Computational notebook: a three-helix minibinder against a Rhizoctonia solani hydrolase

The binder covered a largely apolar, aromatic-rich surface where several of the target's helices and loops meet. The target was an alpha/beta hydrolase fold-3 domain-containing protein from Rhizoctonia solani, and the binder was a 70-residue minibinder. Every structure and every outcome below was computed; nothing was measured.

Target sequence: MSTRTIGSGFLLDSMHGADADFCRLVSDRTGAIVIDGGYAKGPENPFPAAPKDVKDIVEYVLANTEGYFDVNRIAIGGFSAGGALAITVNSMLPKDTLKGIISIYPCCELSLKYAIEHPPVMSEGNVNSFPSKFVSLARDSYVPPGTDMKDPRLSPVNVPTALLPEHILIIACEEDALRDEAIEYGKKLKSEGVKVVVKELKKTVHYWDKWAKIGEDSPTGIAKREAYQASVDMLNLIFKSH

Starting binder sequence: SEEYKIQKLSAEFFERLYERAKDKHPTGKELHKAAEELIDEMAEEDPEFAEVAPLILNEYSSIVYPLKGV

Predicted complex (target, then binder):
């Protein structure tokens, strides 16, 4: 006869089903309850609907109405812009609400001016597939005119460091337009006392893990396992220390 | 490689979508509709694209999700 268990929570801000390898590995190797919030609500509402949605999911977990969670052991993560939202949501929460962040190839500054002006150097066999011009168009389609571009809900770089949890993992891809800003953001956080781990994966492109096969010994499969294990290691550290 | 082919097809999709939309000032709903239409169009044109179309649509959705509501 099973009993109700109380466990650590990990909120994943991602596209459900696309991140099954990651969710399975986290669940299996940390024992955390994984909540996939990426499909919680419908599309088409402009900024700031997405950061408010992420905040609502955090508050739902913290309300803990069914008693599944230890509310002192909740962490959040995400990929790409979801990695950015995992950081920016903390600007809308009391300090120490979330105990850690797993941010995988995040955008850190929403203008994308740097990423557009500084395309990555591509090794043989890789193409710069990050669509910087399209993302700029998408921003203009969804972010209302007149929005304060320094709003901490838009860009990780504008979130006061004092509002961030103690532990952050940032994964960066070597051949990604977002690489440099993720590494520089991690350096800034580290200099301000955050226990940030920045891991750069060689010869990977943006979203490589969605295409790479986790069981293969190819360079991209090895990189996928490395990134996902680093995420597990950080979560286990966070959950043991609380 | 297979990953190289996916990278090229993804880049082609986003370039075509950008060119189709760049001067029309679309709403997010209009952009999403245009993306779905282009996915279907490119899948009809190219069996290799058809095989990876769901991955590319997921990439689109992941890019736009933080910019839009639910």
């Amino acid at each position: 006869m099973s009993t109700r268990t109380i466990g650590s929570g990990f909120l994943l801000d991602s596209m459900h089903g696309a991140d099954a390898d990651f969710c399975r590995l986290v669940s299996d190797r940390t024992g955390a309850i994984v909540i996939d919030g990426g499909y919680a609500k419908g599309p088409e509402n402009p900024f700031p609907a997405a950061p408010k949605d992420v905040k609502d999911i955090v508050e739902y977990v913290l309300a803990n109405t069914e008693g599944y969670f230890d509310v002192n052991r909740i962490a959040i993560g995400g990929f790409s812009a979801g990695g950015a939202l995992a950081i920016t949501v903390n600007s809308m929460l009391p300090k120490d609400t979330l105990k850690g962040i797993i941010s995988i190839y995040p955008c850190c500054e929403l203008s994308l001016k740097y990423a557009i002006e500084h395309p990555p150097v591509m090794s043989e066999g890789n193409v710069n597939s990050f669509p910087s011009k399209f993302v700029s168009l998408a921003r203009d389609s969804y972010v209302p005119p007149g929005t304060d571009m320094k709003d901490p809900r838009l860009s990780p770089v504008n979130v006061p460091t004092a509002l961030l949890p103690e532990h952050i993992l940032i994964i960066a891809c070597e051949e990604d337009a977002l690489r440099d800003e993720a590494i520089e953001y991690g350096k800034k956080l580290k200099s301000e006392g955050v226990k940030v781990v920045v891991k750069e994966l060689k010869k990977t492109v943006h979203y490589w893990d969605k295409w790479a096969k986790i069981g293969e010994d190819s360079p991209t499969g090895i990189a996928k396992r490395e990134a996902y294990q680093a995420s597990v290691d950080m979560l286990n550290l966070i959950f043991k220390s609380h | 490689s297979e990953e190289y082919k996916i990278q090229k097809l993804s880049a082609e999709f986003f370039e075509r979508l950008y060119e189709r939309a760049k001067d029309k000032h679309p709403t997010g709903k209009e952009l999403h509709k245009a993306a779905e239409e282009l996915i279907d169009e490119m899948a009809e044109e190219d069996p290799e694209f058809a095989e990876v179309a769901p991955l590319i649509l997921n990439e689109y959705s992941s890019i736009v999700y933080p910019l839009k509501g639910v």

In the starting model, the first turns of binder helix 1 (Glu3, Tyr4, Ile6, Gln7) lay against the target's Gly125 to Val127 loop and its Trp211. Further along that helix, Phe14, Leu17 and Tyr18 met the target's Phe134. Leu31 on helix 2 touched the target's Leu137. On helix 3, Glu59 sat by the target's Tyr207 and Trp211, Tyr60, Ile63 and Val64 by its Phe134, and Pro66 by its Ala81 and Leu85. This design was the first template. Each mutant carried three substitutions and was compared with the template of the moment.

Mutant 1. The substitutions were threonine in place of Tyr4, histidine in place of Tyr18 and arginine in place of Leu67. The mutant scored far below the template, which was kept. Thr4 held the target's Gly125 but lost Val127, and His18 kept Lys133 but lost Phe134. Leu67 had made no steady contact; Arg67 reached the target's His16. The pose also shifted. The loss may reflect apolar surface given up around Phe134, though the three changes could not be separated.

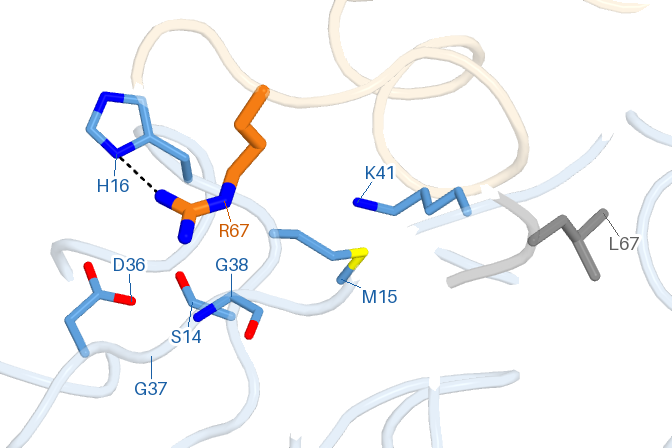
Close-up of arginine in place of Leu67 near the target's His16 and Lys41, with the old side chain gray, the new one orange, the target's residues blue, and the old binder laid onto the new pose. Only one of the repeated predictions is pictured each time, with dashes for its possible hydrogen bonds; the text goes by what most predictions agree on, which may be fewer bonds.

Mutant 2. Helix 1 took arginine in place of Glu3, histidine in place of Gln7 and phenylalanine in place of Leu17. Computed binding went down sharply, and the template stood. Before the change, Glu3 had hydrogen-bonded to the target's Thr220, Gln7 to its Asn126 and to the backbone of Val127, and Leu17 had touched Phe134. No reliable model of the mutant complex emerged, so there were no new contacts to explain the drop.

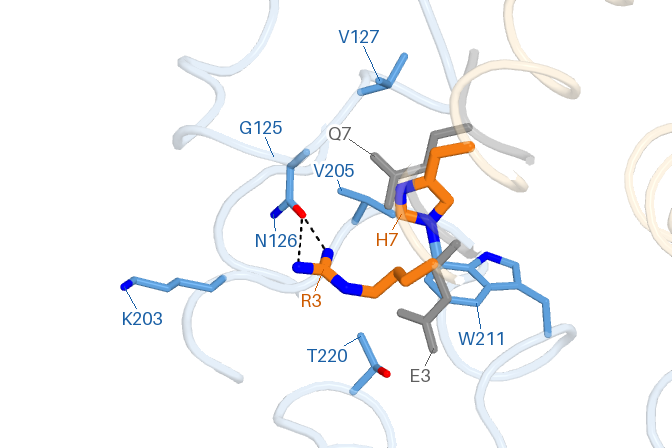
Close-up of histidine in place of Gln7 and arginine in place of Glu3, with the target's Asn126, Val127, Trp211 and Thr220.

Mutant 3. Helix 3 received histidine in place of Glu59, alanine in place of Ser62 and serine in place of Tyr65. The score was level with the template, which stayed unchanged. His59 kept the target's Tyr207 and Trp211 and added Ser129 and Phe130. Ala62 stayed on Tyr207, while its backbone hydrogen-bonded to Ser80 and to the backbone of Ala81. Residue 65 sat at the margin either way, and Pro66 lost Leu85. The extra contacts brought no predicted gain, and the model did not show why.

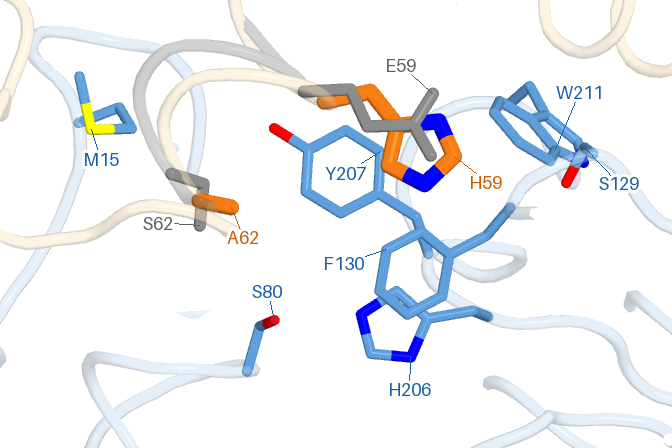
Close-up of histidine in place of Glu59 and alanine in place of Ser62, with the target's Ser80, Ser129, Phe130, Tyr207 and Trp211.

Mutant 4. Here tryptophan went in place of Tyr4, lysine in place of Ile6 and methionine in place of Ala21. No real change in computed binding followed, and none of the three was kept. Trp4 repeated tyrosine's contacts with the target's Gly125 and Val127, Lys6 still lay on Trp211, and Met21 was as marginal to Leu137 as alanine had been. Lysine's long carbon chain probably let it stand in for isoleucine against the tryptophan.

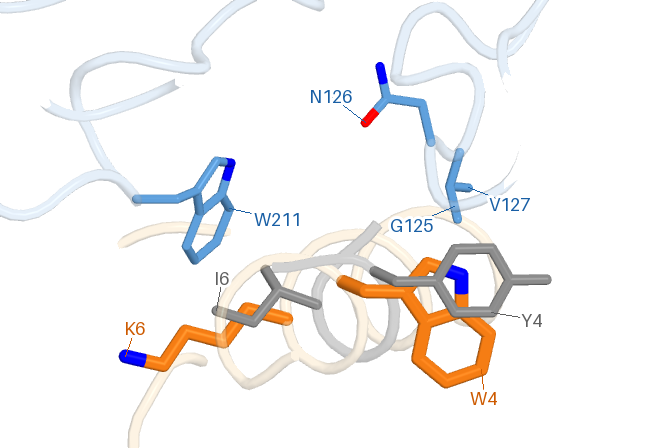
Close-up of tryptophan in place of Tyr4 and lysine in place of Ile6, with the target's Gly125, Val127 and Trp211.

Mutant 5. The substitutions were arginine in place of Ala21, phenylalanine in place of Leu31 and glutamine in place of Glu59. The mutant matched the template without passing it, so the template remained. Phe31 spread from the target's Leu137 to Phe134, Ala138 and Ser141 as well. Gln59 gave up Trp211 for Phe130 but kept Tyr207. Elsewhere, Tyr60 lost Phe134 and Glu3 lost Ala212; these losses may have offset the larger aromatic contact.

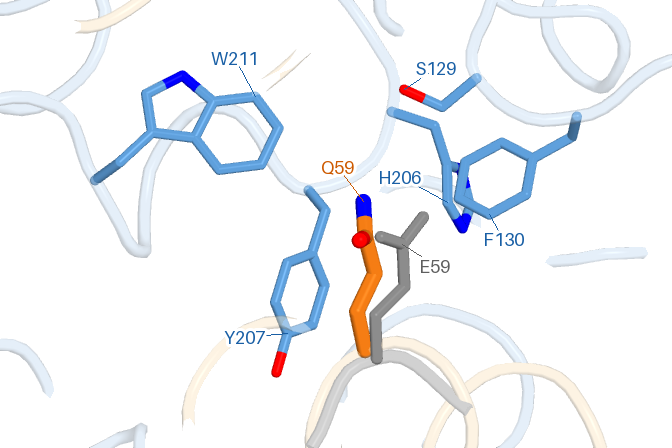
Close-up of glutamine in place of Glu59, with the target's Ser129, Phe130, Tyr207 and Trp211.

Mutant 6. Isoleucine replaced Tyr4, glycine replaced Leu55 and isoleucine replaced Val70. The result was a tie, and the template did not move. Ile4 kept the target's Gly125 but not Val127. Position 55 was peripheral before and after, and Ile70 only grazed His16. With so little contact changed, a flat outcome was unsurprising.

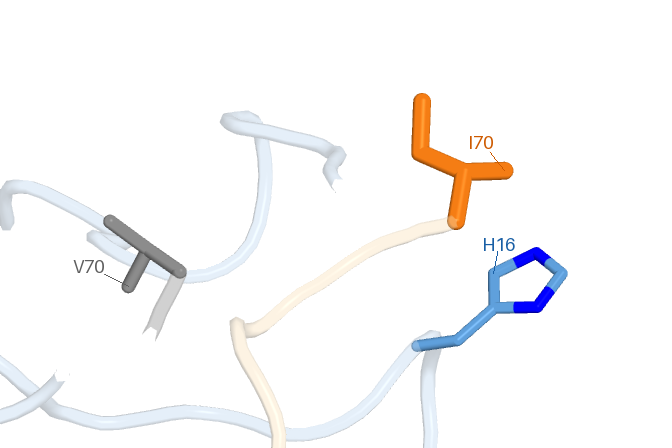
Close-up of isoleucine in place of Val70 by the target's His16, with the old binder laid onto the new pose.

Mutant 7. This one had lysine in place of Glu3, phenylalanine in place of Tyr60 and asparagine in place of Ile63. It scored far below the template, which was retained. Lys3 lost the target's Ala212 and Thr220, including the hydrogen bond, and lay on Trp211 instead. Phe60 held Phe134 just as tyrosine had. Asn63 hydrogen-bonded to Ser80 and His206 and touched Phe130, but no longer met Phe134. A polar side chain probably suited that apolar spot poorly, though the change at Glu3 may have contributed.

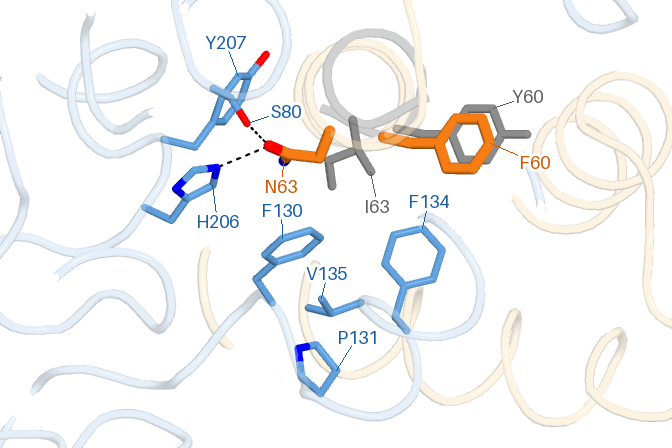
Close-up of asparagine in place of Ile63 and phenylalanine in place of Tyr60, with the target's Ser80, Phe130, Phe134 and His206.

Mutant 8. Valine stood in place of Glu3, methionine in place of Gln7 and asparagine in place of Lys68. There was a predicted loss, and the template was left alone. Val3 touched the target's Trp211 but had no hydrogen bond to Thr220. Met7 kept its neighbors and added Val127, yet lost both of glutamine's hydrogen bonds. Asn68 fell away from Pro43. The lost polar contacts at positions 3 and 7 may explain the drop, although position 68 changed too.

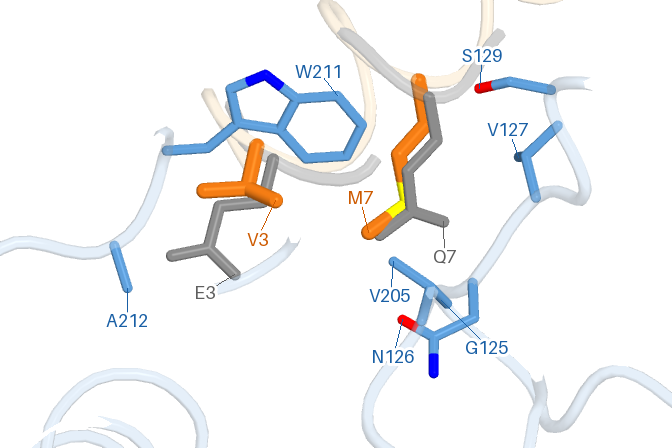
Close-up of methionine in place of Gln7 and valine in place of Glu3, with the target's Asn126, Val127, Val205 and Trp211.

Mutant 9. The changes were alanine in place of Ile6, glutamine in place of Lys29 and phenylalanine in place of Tyr60. Computed binding neither rose nor fell to speak of, and the template carried on. Ala6 still reached the target's Trp211, and Phe60 stayed on Phe134. Gln29 lost its contact with Glu44. The pose shifted, and Gln7 lost its hydrogen bond to Asn126. At position 60, an aromatic ring seemed to be enough without the hydroxyl.

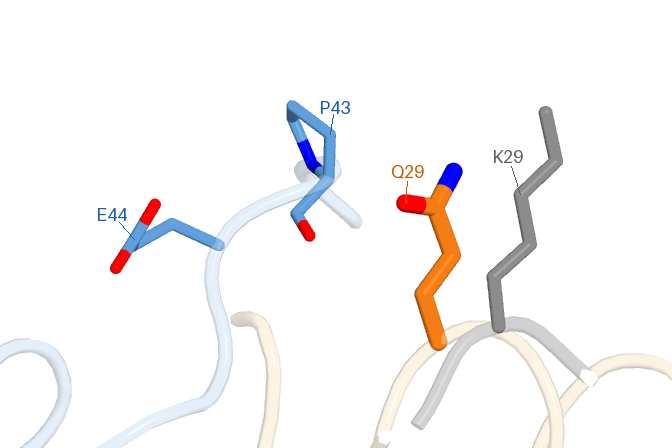
Close-up of glutamine in place of Lys29, with the target's Pro43 and Glu44.

Mutant 10. Lysine took the place of His25, serine that of Tyr65 and phenylalanine that of Leu67. The mutant scored above the template and replaced it, so all three substitutions were carried forward. Residue 25 touched nothing in either version, and Ser65 stayed marginal. Phe67, where leucine had made no steady contact, met the target's Leu110, Val135, Ala138, Arg139 and Val143. Filling that mostly apolar pocket with an aromatic ring was the likeliest source of the gain, but the trio was not split.

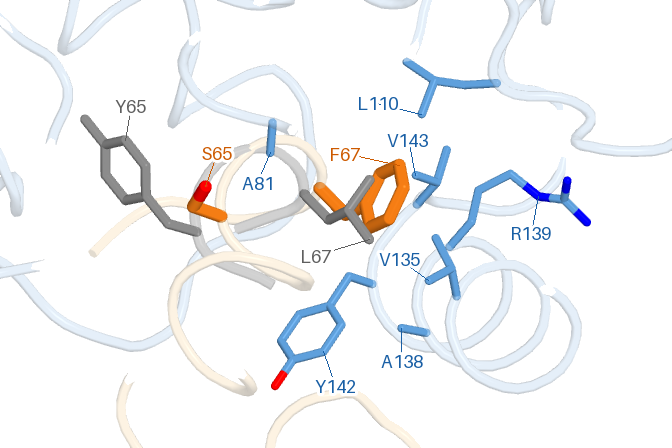
Close-up of phenylalanine in place of Leu67 and serine in place of Tyr65, with the target's Leu110, Val135, Ala138, Arg139 and Val143.

Mutant 11. Tyrosine was placed at Phe14, histidine at Pro26 and asparagine at Gly28. A large predicted loss resulted, and the template from mutant 10 stayed. Tyr14 kept the target's Phe134 and exchanged Pro131 for Phe130. The backbones of Pro26 and Gly28 had hydrogen-bonded to Ser141, and that of Gly28 also to Tyr142; these bonds disappeared. Asn28 bonded to Ser141 through its side chain instead, and the pose shifted. The larger side chain at 28 perhaps disturbed a close backbone fit.

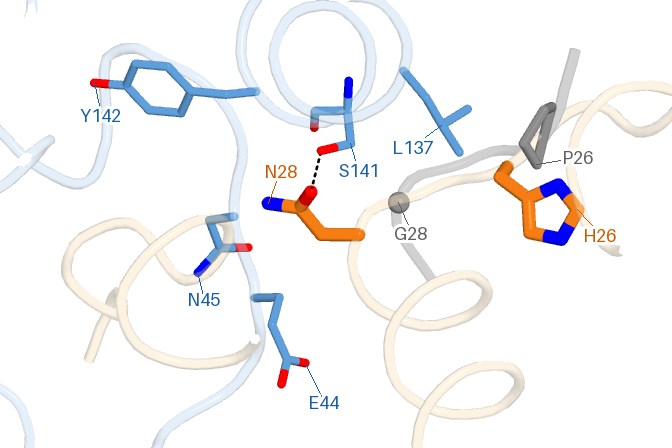
Close-up of asparagine in place of Gly28 and histidine in place of Pro26, with the target's Glu44, Leu137, Ser141 and Tyr142.

Mutant 12. Glutamine replaced Tyr4, asparagine replaced His32 and asparagine replaced Ser61. It came out even with the template, and no substitution was adopted. Gln4 lost the target's Val127 but hydrogen-bonded to Asn126 and to the backbone of Gly125. Asn32 gained a hydrogen bond to Glu44, and residue 61 touched nothing steadily in either version. At position 4, new polar contacts may simply have balanced the lost apolar one.

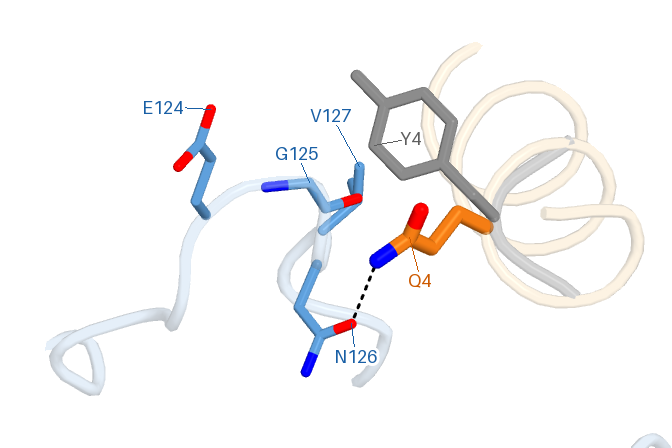
Close-up of glutamine in place of Tyr4, with the target's Gly125, Asn126 and Val127.

Mutant 13. The trio was glutamate in place of Leu31, alanine in place of Pro66 and glutamine in place of Gly69. Computed binding went down, and the template persisted. Glu31 hydrogen-bonded to the target's Ser141 but left Phe134 and Ala138. Ala66 retained only marginal contact near Ala81, while Gln69 picked up Leu85. The pose shifted too. A charged side chain was probably a poor exchange for leucine beside Phe134, with the smaller residue 66 a possible second cause.

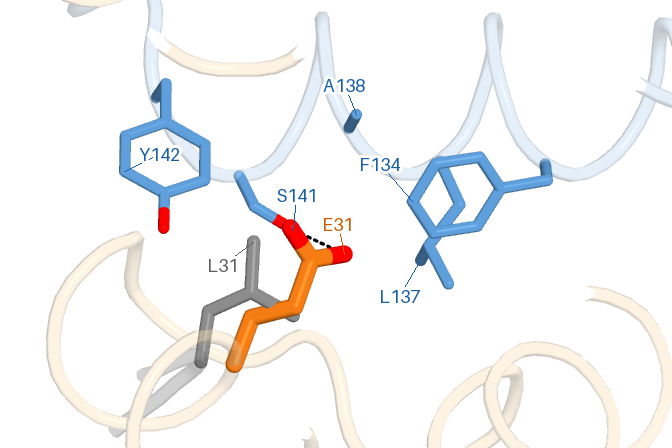
Close-up of glutamate in place of Leu31, with the target's Phe134, Ala138, Ser141 and Tyr142.

Mutant 14. Helix 3 was given aspartate in place of Asn58, histidine in place of Glu59 and leucine in place of Pro66. The mutant scored above the template and became the new one, with all three substitutions kept. Leu66 held the target's Ala81 and added Cys107, Leu112 and Phe130. His59 hydrogen-bonded to the backbone of Ser129 and touched Trp211 as well as Tyr207. Asp58 stayed peripheral. Leucine's larger apolar surface plausibly helped, but histidine's share could not be told apart from it.

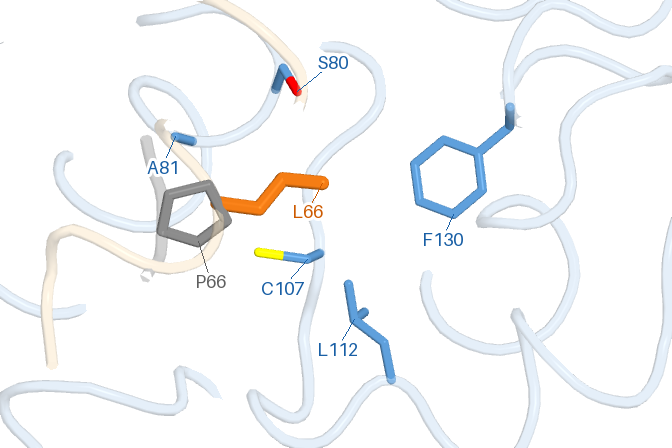
Close-up of leucine in place of Pro66, with the target's Ala81, Cys107, Leu112 and Phe130 and the old binder laid onto the new pose.

Mutant 15. Tryptophan went in place of Leu17, tyrosine in place of Ser65 and glutamine in place of Phe67. The score fell far below the template, which survived intact. Trp17 touched the target's Leu137 rather than Phe134, and Tyr65 lay on Lys41. Gln67 lost every steady contact that phenylalanine had made, from Leu112 to Val143, and the binder adopted a different pose. A polar amide was probably ill suited to the apolar pocket at 67, though the tryptophan may have added to the damage.

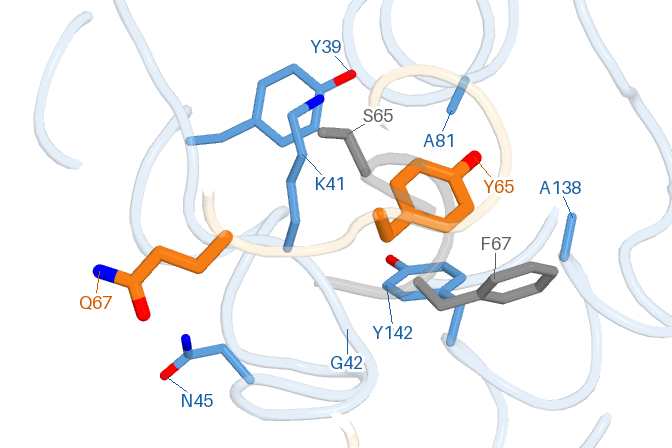
Close-up of glutamine in place of Phe67 and tyrosine in place of Ser65, with the target's Lys41, Ala138 and Tyr142 and the old binder laid onto the new pose.

Mutant 16. Lysine replaced Ile6, asparagine replaced Asp58 and leucine replaced Phe67. A predicted loss followed, so the template was not altered. Lys6 still lay on the target's Trp211, and Asn58 touched Met15. Leu67 kept Leu112, Ala138 and Arg139 but lost Val135, Tyr142 and Val143. The smaller side chain at 67 offered a likely reason, since lysine at position 6 had earlier been part of a neutral set.

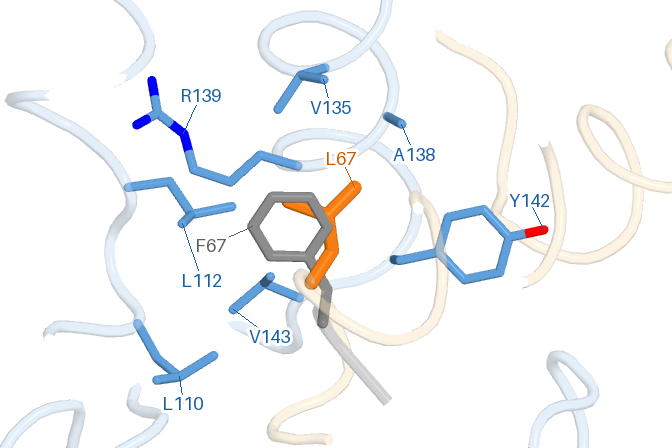
Close-up of leucine in place of Phe67, with the target's Leu112, Val135, Ala138, Arg139, Tyr142 and Val143.

Mutant 17. Leucine was set in place of Ala21, asparagine in place of His32 and asparagine in place of Ser61. Computed binding went up, and the three substitutions passed into a new template. Asn32 exchanged the target's Pro43 for a hydrogen bond to Tyr142. Leu21 stayed marginal to Leu137, and Asn61 drew back from Met15. The contacts did not fully account for the gain: the two asparagines had been neutral alongside Gln4 in an earlier template, and leucine at 21 was never tried alone.

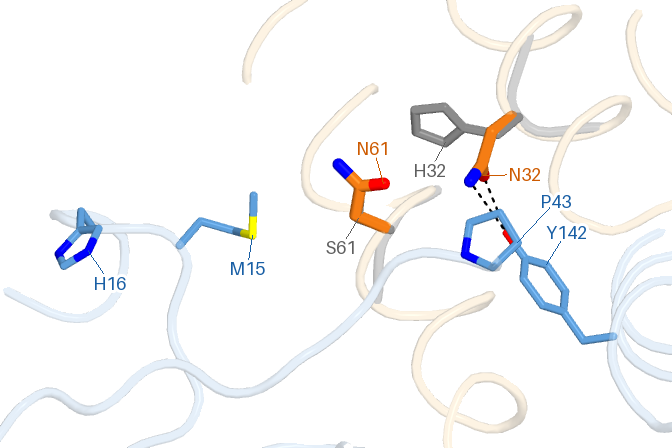
Close-up of asparagine in place of His32 and in place of Ser61, with the target's Met15, Pro43 and Tyr142.

Mutant 18. The substitutions were glutamate in place of Tyr4, aspartate in place of Asn32 and alanine in place of Asp40. The mutant drew level with the template but did not displace it. Glu4 kept the target's Gly125 and lost Val127, Asp32 preserved the hydrogen bond to Tyr142, and residue 40 touched nothing in either form. The small net change in contact was consistent with the flat result.

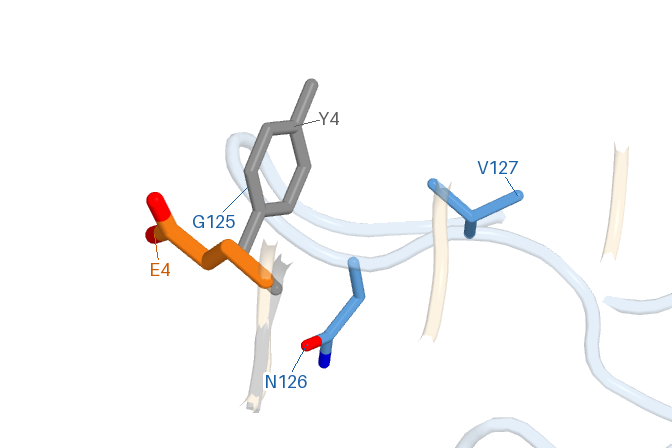
Close-up of glutamate in place of Tyr4, with the target's Gly125, Asn126 and Val127.

The best design overall was therefore mutant 17. It joined the substitutions of mutants 10, 14 and 17, and scored far above the starting design.

Final binder sequence: SEEYKIQKLSAEFFERLYERLKDKKPTGKELNKAAEELIDEMAEEDPEFAEVAPLILDHYNSIVSLFKGV

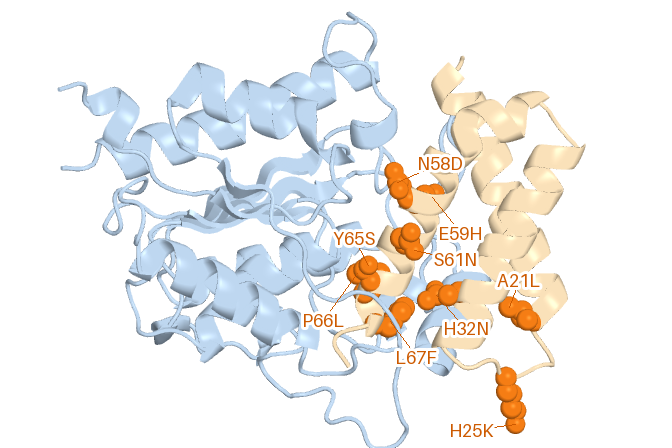
The whole final complex, with the target pale blue, the binder pale orange and the side chains that differ from the start shown as orange spheres.

What this target wanted, as far as the predictions went, was an apolar core with a few well-placed polar contacts around it. Position 67 gave the most consistent signal: phenylalanine arrived with a gain, while glutamine and leucine in its place came with losses. It favored a large aromatic side chain against the target's Val135, Ala138 and Val143. Position 66 favored leucine, facing Ala81, Cys107 and Phe130, over alanine, though always in company with other changes.

Around the target's Phe134, the predictions favored apolar side chains at 31 and 63 and an aromatic one at 60. Glutamate at 31 and asparagine at 63 both appeared in losing sets, whereas phenylalanine was tolerated at 31 and, in one of two sets, at 60. Leu17 was best left alone, since both bulkier aromatics tried there came with large losses.

Polar side chains paid at the edges. Glu3 and Gln7, which hydrogen-bonded to Thr220 and the Val127 backbone, were never replaced without a loss, though never singly either. Pro26 and Gly28 also merited keeping, for their backbone bonds to Ser141. Histidine at 59 and asparagine at 32 were compatible with gains but not proven to cause them. Position 4 was permissive: tryptophan, isoleucine, glutamine and glutamate all left the score level, and only threonine sat in a losing set. Position 6 also tolerated lysine and alanine in neutral sets. The predictions thus favored spending design effort on the apolar pockets around 66 and 67, and avoiding charged or polar side chains beside Phe134.